Mutations in a minibinder against a Microbulbifer Tse2 domain protein

The target is a Tse2 ADP-ribosyltransferase toxin domain-containing protein from Microbulbifer.

Target sequence: MILETTLTRHEAMSKFREQHRIAKPVVYLKQLDKRMIYRMGKNDTTRITRLRHHEDSRPMKSVNKRTGIETSKRNEIITFKENDELYVLEKSGGVSLFDAMSPKLKMGKNDCWYYVPKNVVIPEGILIAKDVEPDAHGHFHYAFQPAYSMKLSEFTDKLSEIGTQMRKV

Starting minibinder: MDEDLSIDELYRRVREVKRRAIREAKRRAAASGASREETASMALDLFRENAADLARRMARQGEELQIVGKELPLD

The predicted pose of the binder on its target:
Amino acid sequence: MILETTLTRHEAMSKFREQHRIAKPVVYLKQLDKRMIYRMGKNDTTRITRLRHHEDSRPMKSVNKRTGIETSKRNEIITFKENDELYVLEKSGGVSLFDAMSPKLKMGKNDCWYYVPKNVVIPEGILIAKDVEPDAHGHFHYAFQPAYSMKLSEFTDKLSEIGTQMRKV
Amino acid sequence: MDEDLSIDELYRRVREVKRRAIREAKRRAAASGASREETASMALDLFRENAADLARRMARQGEELQIVGKELPLD
């Protein structure tokens, strides 16, 4: 069993500022501006509720076995604990989607592309964040983010509502 | 009748304003000896300032622009 240290709200806010120190222009949409935005999941799940995070919001580390080089990956959300409840911090990270199915992602036999249709019904408390700048391949990044700090279970329930509206490609 | 830029054109102009803000901040830093951190913060201030009109235009089209973060990437 691994013991994890959780953050206070104040510590989570500091962590968010550290992770997002590099500025970028972001647009918040009231509704999707594309017919389809895509996320890779598995044959049996969209993985829209599978958020990459540690409860203490420490970066996820990996070491390349060939080179010995260590890399760190950001948590998709930042969490904190208040009154013995786990919360997700307002506007922290979010669930990533793109306006294209990237050819760079290797697909195993159990991998499956899903899309969110333009007419998706977005639950109250979920923001659609879109990067103004495309990635190196010309694809725009979107994120479903919490509009305010809420219980992690509440956030994942809302993401599940979006998940029921996603379709396999 | 009001003139509306396409949303794609507004995005392009936001990127242009960002690029020019970085270039101007670097020019000022070369003249003043500002640190890398000071230069990145100055670039962000210039970007926010110069993007204000575009933000208002985007808001009229139902899109809320925010510049999230504390420093622009200088590279």

All structures and outcomes here are computed predictions, and none has been confirmed by experiment.

The first candidate combines F47Y and V68P. The binder's Phe47, in its second helix, rests on target Pro25, and loop residue Val68 makes a backbone hydrogen bond with target Lys24. The predicted binding call is a large loss. No reliable bound arrangement emerges, so there are no new contacts to read. Proline has no amide hydrogen and restricts the backbone, while tyrosine brings a hydroxyl to a nonpolar contact, and either could be responsible.

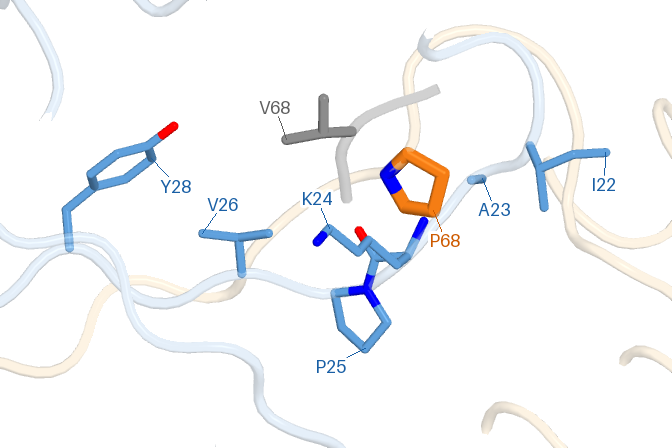
V68P is laid onto the earlier design's pose near target Lys24, Pro25 and Val26, with the old side chain gray, the new one orange and target residues blue. Throughout, dashed lines are the polar contacts of just the one model drawn; the text counts only contacts that most of the models share.

Next comes G69L, at a binder loop glycine that only grazes target His20 through Ala23. Against the best design so far, still the starting one, it likely loses heavily on binding. The complex cannot be modelled with confidence. My guess is that this loop benefits from glycine's small size or backbone freedom.

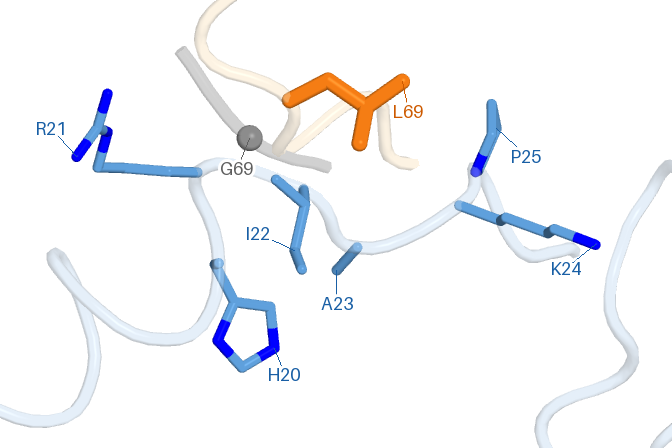
G69L is shown beside target residues His20 through Pro25.

The following candidate pairs G69L with I7L. The binder's Ile7, in the first helix, has no lasting contact with the target, and Gly69 lies lightly against target His20 through Ala23. In a word, the prediction is worse, and by a wide margin. The binder again finds no dependable position. G69L does this alone, so we learn only that I7L fails to rescue it.

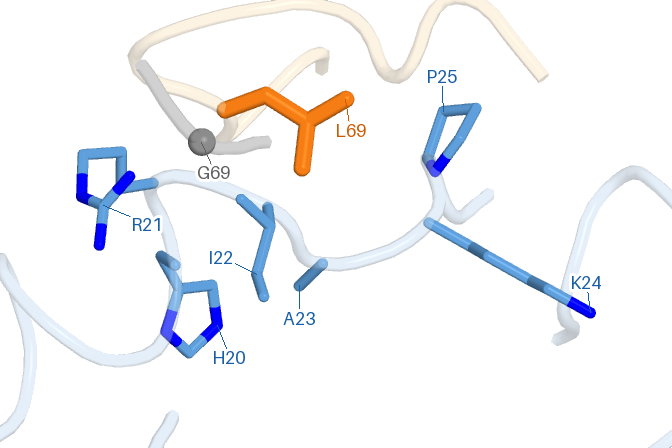
G69L, here accompanied by I7L, is shown with target His20 through Pro25.

Now take E63V. The binder's Glu63, just before its short strand, lies on target Val27 and Leu29, close to the like charge of target Asp33. The mutation is predicted to hurt binding. Valine keeps the nonpolar contacts, and binder Tyr11 and Glu64 gain polar links to target Asp33 and Lys91, respectively. However, binder Val68 loses its backbone bond to target Lys24, which may outweigh the relief of charge repulsion.

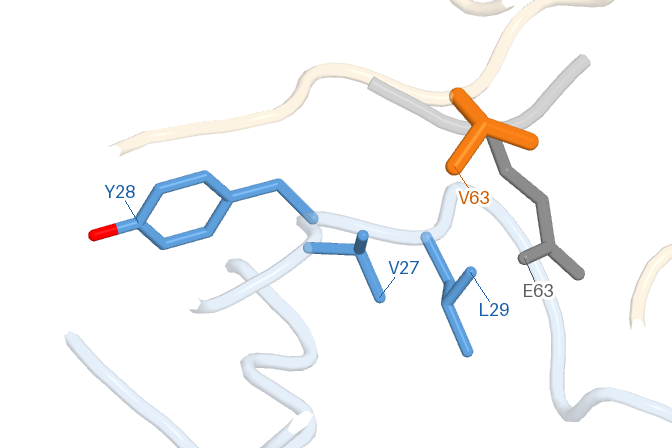
E63V is shown with target Val27, Tyr28 and Leu29.

Q66M changes the binder's strand, where Gln66 pairs its backbone with target Val26 and lays its side chain on target Tyr28. The computed call on binding is a loss. Methionine preserves both interactions, so the contacts don't explain the drop.

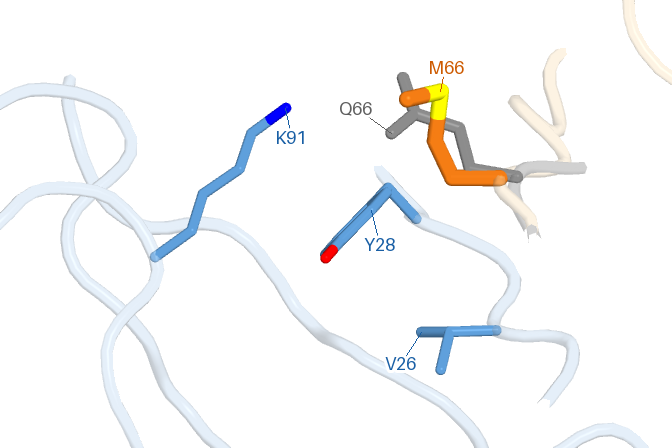
Q66M is shown with target Val26, Tyr28 and Lys91.

The next candidate brings together Q61R, K70D and E71R. The binder's Gln61, in the second helix, stays clear of the target. In its tail loop, Lys70 and Glu71 both make backbone bonds to target Arg21, and Glu71 also bonds to the backbone of target Ala23 and forms a salt bridge with Arg21. Against the best design so far, this set likely wins on binding. The backbone bonds survive, and the salt bridge passes to Asp70. Arg71 settles on target Ile22 despite the like charge of Arg21 nearby, while Arg61 remains out of contact. Position 70 may be the better place for the acid, though no mutation is tested separately. All three are carried forward.

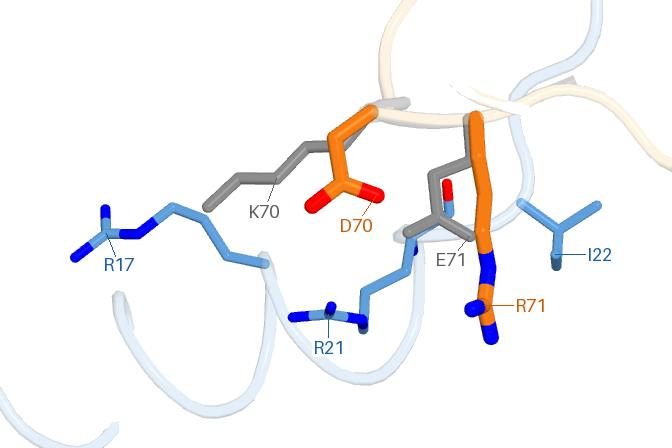
K70D and E71R are shown with target Arg17, Arg21 and Ile22.

On that background come K18N, G62Y and P73I. The binder's Lys18, in the first helix, forms a salt bridge with target Glu133, while in the loops Gly62 skims target Tyr28 and Pro73 rests on target Ile22. Summed up, the predicted result is far worse. There is no trustworthy complex to inspect. Asparagine cannot keep the charge pair, and replacing a glycine and a proline could reshape both loops, but the blame cannot be divided.

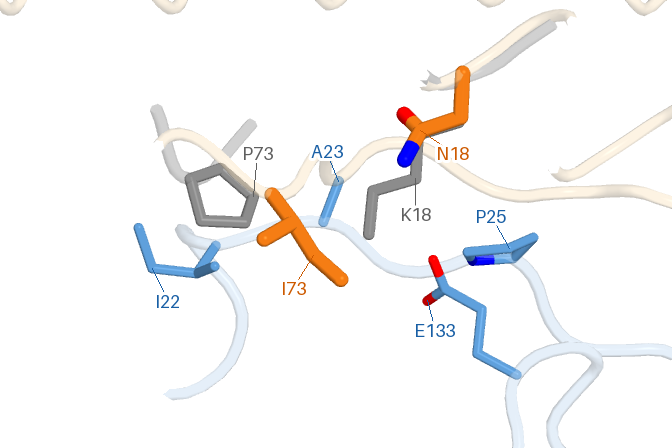
P73I and K18N are laid onto the earlier design's pose, with target Ile22, Ala23, Pro25 and Glu133.

I67L alters the binder residue just past the strand, where isoleucine sits against target Pro25. This mutation is expected to weaken binding. Leucine keeps Pro25 and reaches target Ala23, and binder Met58 picks up target Val27, but binder Leu65 comes off Pro25. Moving the side chain's branch point may disturb how these neighbours fit together.

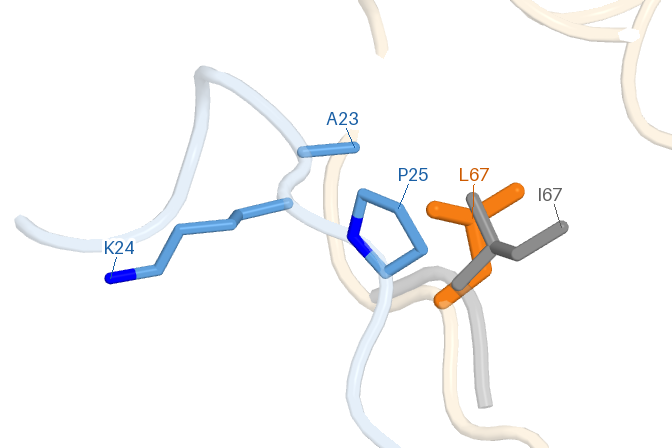
I67L is shown with target Ala23, Lys24 and Pro25.

E63V now returns, on the design carrying Arg61, Asp70 and Arg71. Here the binder's Glu63 still lies on target Val27 and Leu29. The predicted binding call is a gain. Valine holds both contacts, while binder Leu65 shifts from target Pro25 to Val27 and binder Tyr11 leaves target Val132. A nonpolar side chain should suit this patch, but the same mutation lost earlier, so the benefit seems to depend on the rest of the binder. This time no backbone bond is given up, which may be the difference. Val63 is kept.

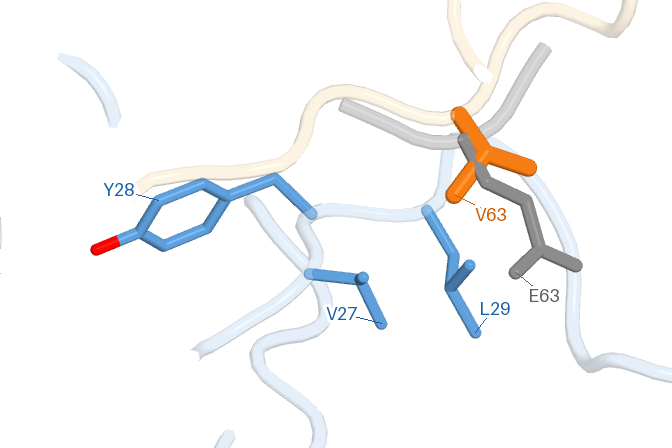
E63V is shown in this background with target Val27, Tyr28 and Leu29.

The next pair is Y11L and N50R. The binder's Tyr11, in the first helix, leans on target Val27 and Lys130, whereas Asn50, in the second, has no persistent partner. Against the best design so far, the pair likely wins on binding. Leu11 keeps both contacts and adds target Val132 and Phe140. Binder Asp8 gains salt bridges to target Lys34 and Lys130, although it also approaches target Asp33, and binder Val14 and Ile67 leave target Pro25. The smaller leucine plausibly lets the helix seat more closely. Arg50 makes no steady contact, but an indirect contribution cannot be excluded. Both mutations stay.

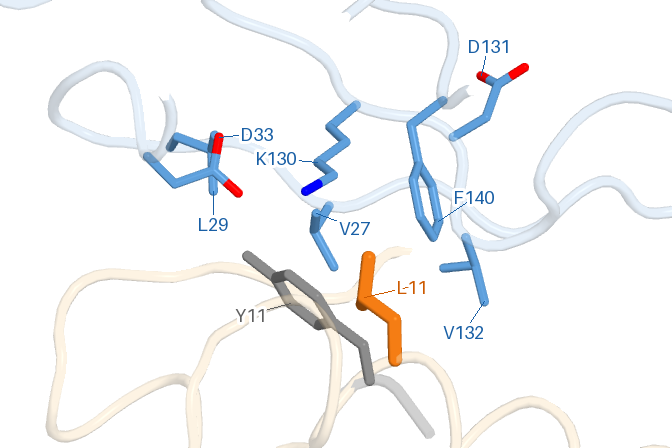
Y11L is shown among target Val27, Leu29, Asp33, Lys130, Val132 and Phe140.

L72I changes a binder tail residue that now only brushes target Ala23. In a word, the prediction is neutral. Isoleucine brushes Ala23 just as lightly, and binder Asp8 slips off target Phe140. The position is probably too peripheral for such a modest exchange to matter, and Leu72 remains.

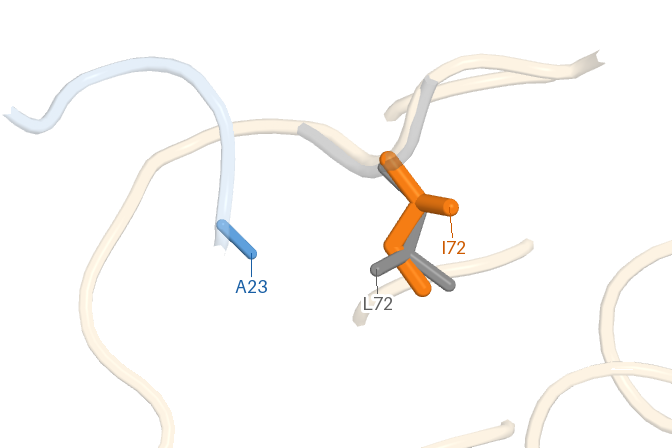
L72I is shown beside target Ala23.

Q66R revisits the binder's strand. Gln66 pairs with the backbone of target Val26 and, in this design, both rests on and hydrogen bonds to target Tyr28. The mutation is predicted to leave binding about the same. Arginine retains all of this and adds packing against target Val26 and Lys91. Any benefit may be offset by bringing a positive charge near that lysine. Gln66 stays.

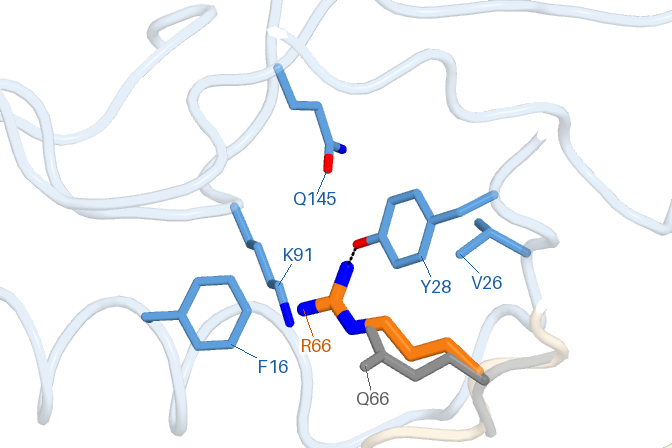
Q66R is shown with target Val26, Tyr28 and Lys91.

Another candidate combines I7T, K18H and D70Q. The binder's Ile7 now touches target Asp33, while Lys18 and Asp70 form salt bridges with target Glu133 and Arg21, respectively. The computed binding call is a large loss. Thr7 loses contact, His18 offers Glu133 a hydrogen bond and packing, and Gln70 keeps only the backbone bond. Binder Asp8 also loses its salt bridges. New packing appears elsewhere, including binder Val68 on target Phe16 and His20, but it probably cannot replace charge pairing at both ends of the interface.

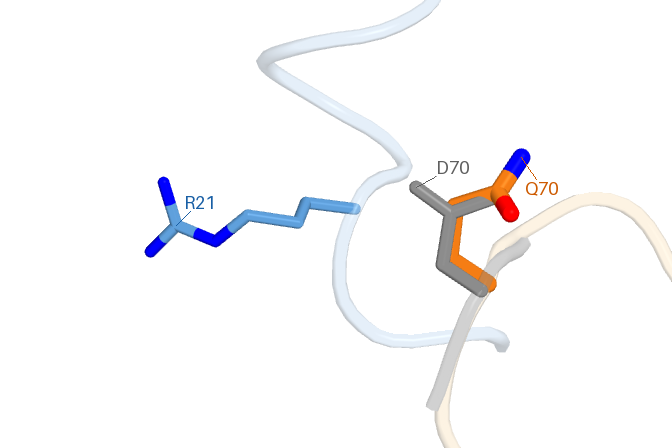
D70Q is shown with target Arg21.

Then come L11F, Q66Y and V68D. The binder's Leu11 nestles among target Val27, Lys130, Val132 and Phe140, Gln66 engages target Val26 and Tyr28, and Val68 only skirts target His20, Ala23 and Lys24. Against the best design so far, this candidate likely loses on binding. Asp68 gains hydrogen bonds to His20 and the Lys24 backbone, plus a salt bridge with target Arg74. But Tyr66 drops the side-chain bond to Tyr28, Phe11 misses Phe140, and binder Asp8 loses its salt bridges. As with the original tyrosine, a ring at position 11 may hold the helix away, although this combination cannot prove it.

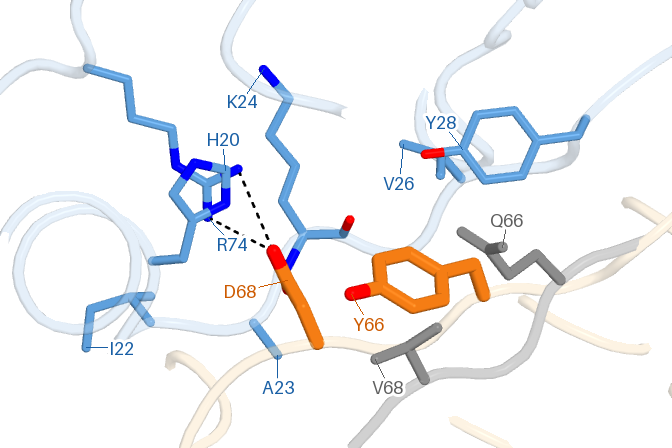
Q66Y and V68D are shown with target His20, Lys24, Val26, Tyr28 and Arg74.

The next set is D8Y, L65W and L72E. The binder's Asp8 bridges to target Lys34 and Lys130 and touches Phe140, with target Asp33 and Asp99 close by. Its Leu65 lies on target Val27, and Leu72 hardly reaches target Ala23. My summary of the prediction is much worse. No convincing bound structure is found. Removing the acid and crowding the strand with tryptophan are both reasonable suspects.

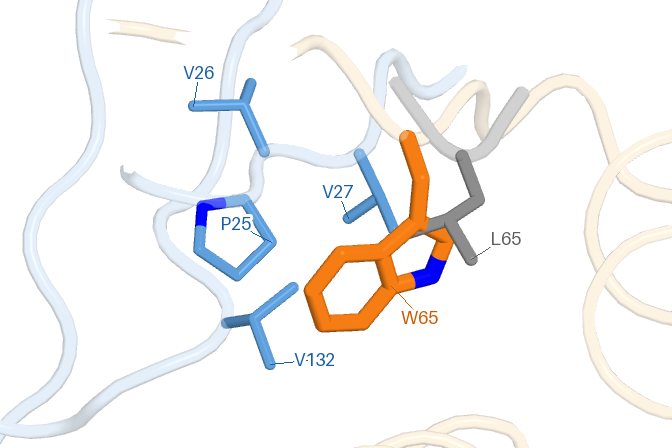
L65W is laid onto the earlier design's pose near target Pro25, Val26, Val27 and Val132.

L65F is then tried with G69L. The binder's Leu65 contacts target Val27, and Gly69 passes lightly over target His20, Arg21 and Ala23. The pair is expected to hurt binding. This time a complex is modelled, with Phe65 spanning target Pro25, Val27 and Val132 and Leu69 covering His20 through Ala23. Yet binder Asp70 and Arg71 lose their backbone bonds to Arg21. Given the earlier G69L results, I suspect the leucine displaces the tail, and the effect of Phe65 alone remains unknown.

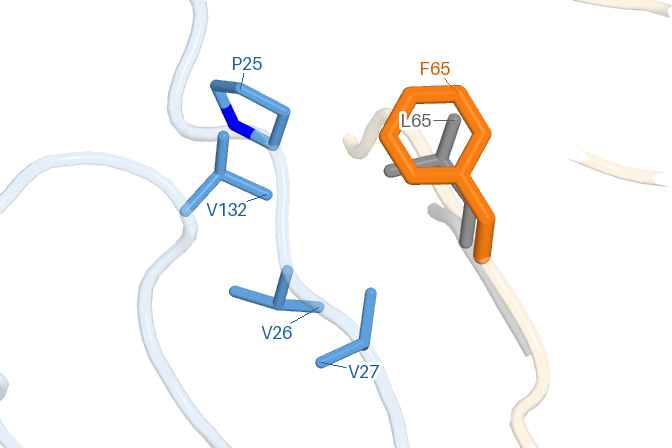
L65F is shown with target Pro25, Val26, Val27 and Val132.

G69R, L72V and P73D all fall in the binder's tail. Gly69 grazes target His20, Arg21 and Ala23, Leu72 grazes Ala23, and Pro73 sits on target Ile22. The predicted call on binding is a loss. Arg69 lies along His20 through Ala23 and hydrogen bonds to the His20 backbone, Val72 just reaches Ile22, and Asp73 keeps the Ile22 contact. The contacts give no clear cause, though losing the glycine and proline may make the bound loop shape less favorable.

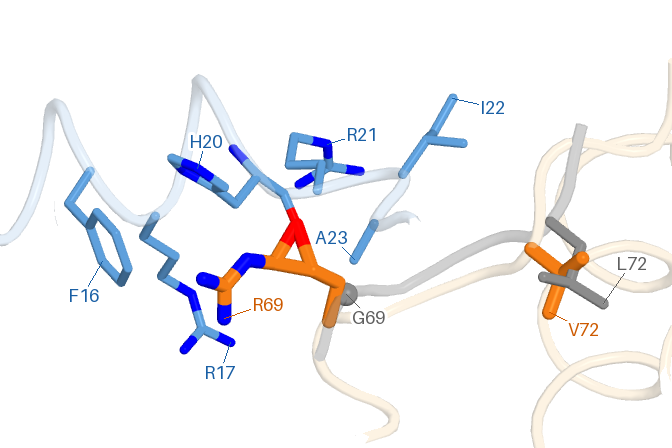
G69R and L72V are shown with target Phe16, Arg17 and His20 through Ala23.

Q66N shortens the binder strand residue that pairs with target Val26 and both packs against and hydrogen bonds to target Tyr28. Against the best design so far, it likely ties on binding. Asparagine keeps the backbone pairing and touches both residues, but loses the side-chain hydrogen bond, which therefore seems dispensable. Gln66 is retained.

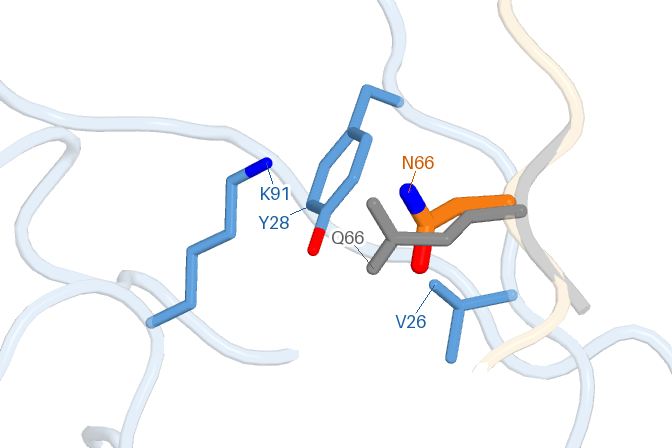
Q66N is shown with target Val26, Tyr28 and Lys91.

The best design overall carries Y11L, N50R, Q61R, E63V, K70D and E71R. It is predicted to bind far better than the starting design, with a confidently modelled interface.

Final sequence: MDEDLSIDELLRRVREVKRRAIREAKRRAAASGASREETASMALDLFRERAADLARRMARRGVELQIVGDRLPLD

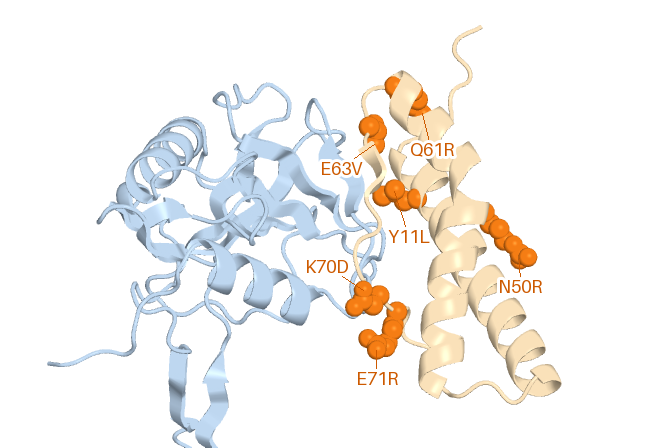
The whole final complex is shown with the target pale blue, the binder pale orange and the side chains that differ from the start as orange spheres.

For this target, the predictions favor a binder that follows the exposed backbone from Arg21 to Tyr28. Binder positions 64 and 66 pair with target Tyr28 and Val26, and positions 70 and 71 bond to target Arg21 and Ala23. Glutamine, arginine and asparagine do about equally well at 66, whereas methionine does worse. The target's nonpolar surface is best covered by moderate side chains: binder Leu11 against Val27, Val132 and Phe140, Leu65 against Val27 and, in the improved background, Val63 against Val27 and Leu29. Binder Phe47 and Pro73 cover target Pro25 and Ile22, and Ile67 is preferred to leucine.

Around that core, the favored design places an acid at binder position 8 for target Lys34 and Lys130, a lysine at 18 for target Glu133, and an acid at 70 for target Arg21, although none of these is tested alone. The predictions argue against replacing binder Gly69 with a large residue and, less firmly because other mutations came along, against aromatic rings at 11 or 65 and proline at 68. Extra contacts are not enough when they come at the expense of backbone pairing or salt bridges.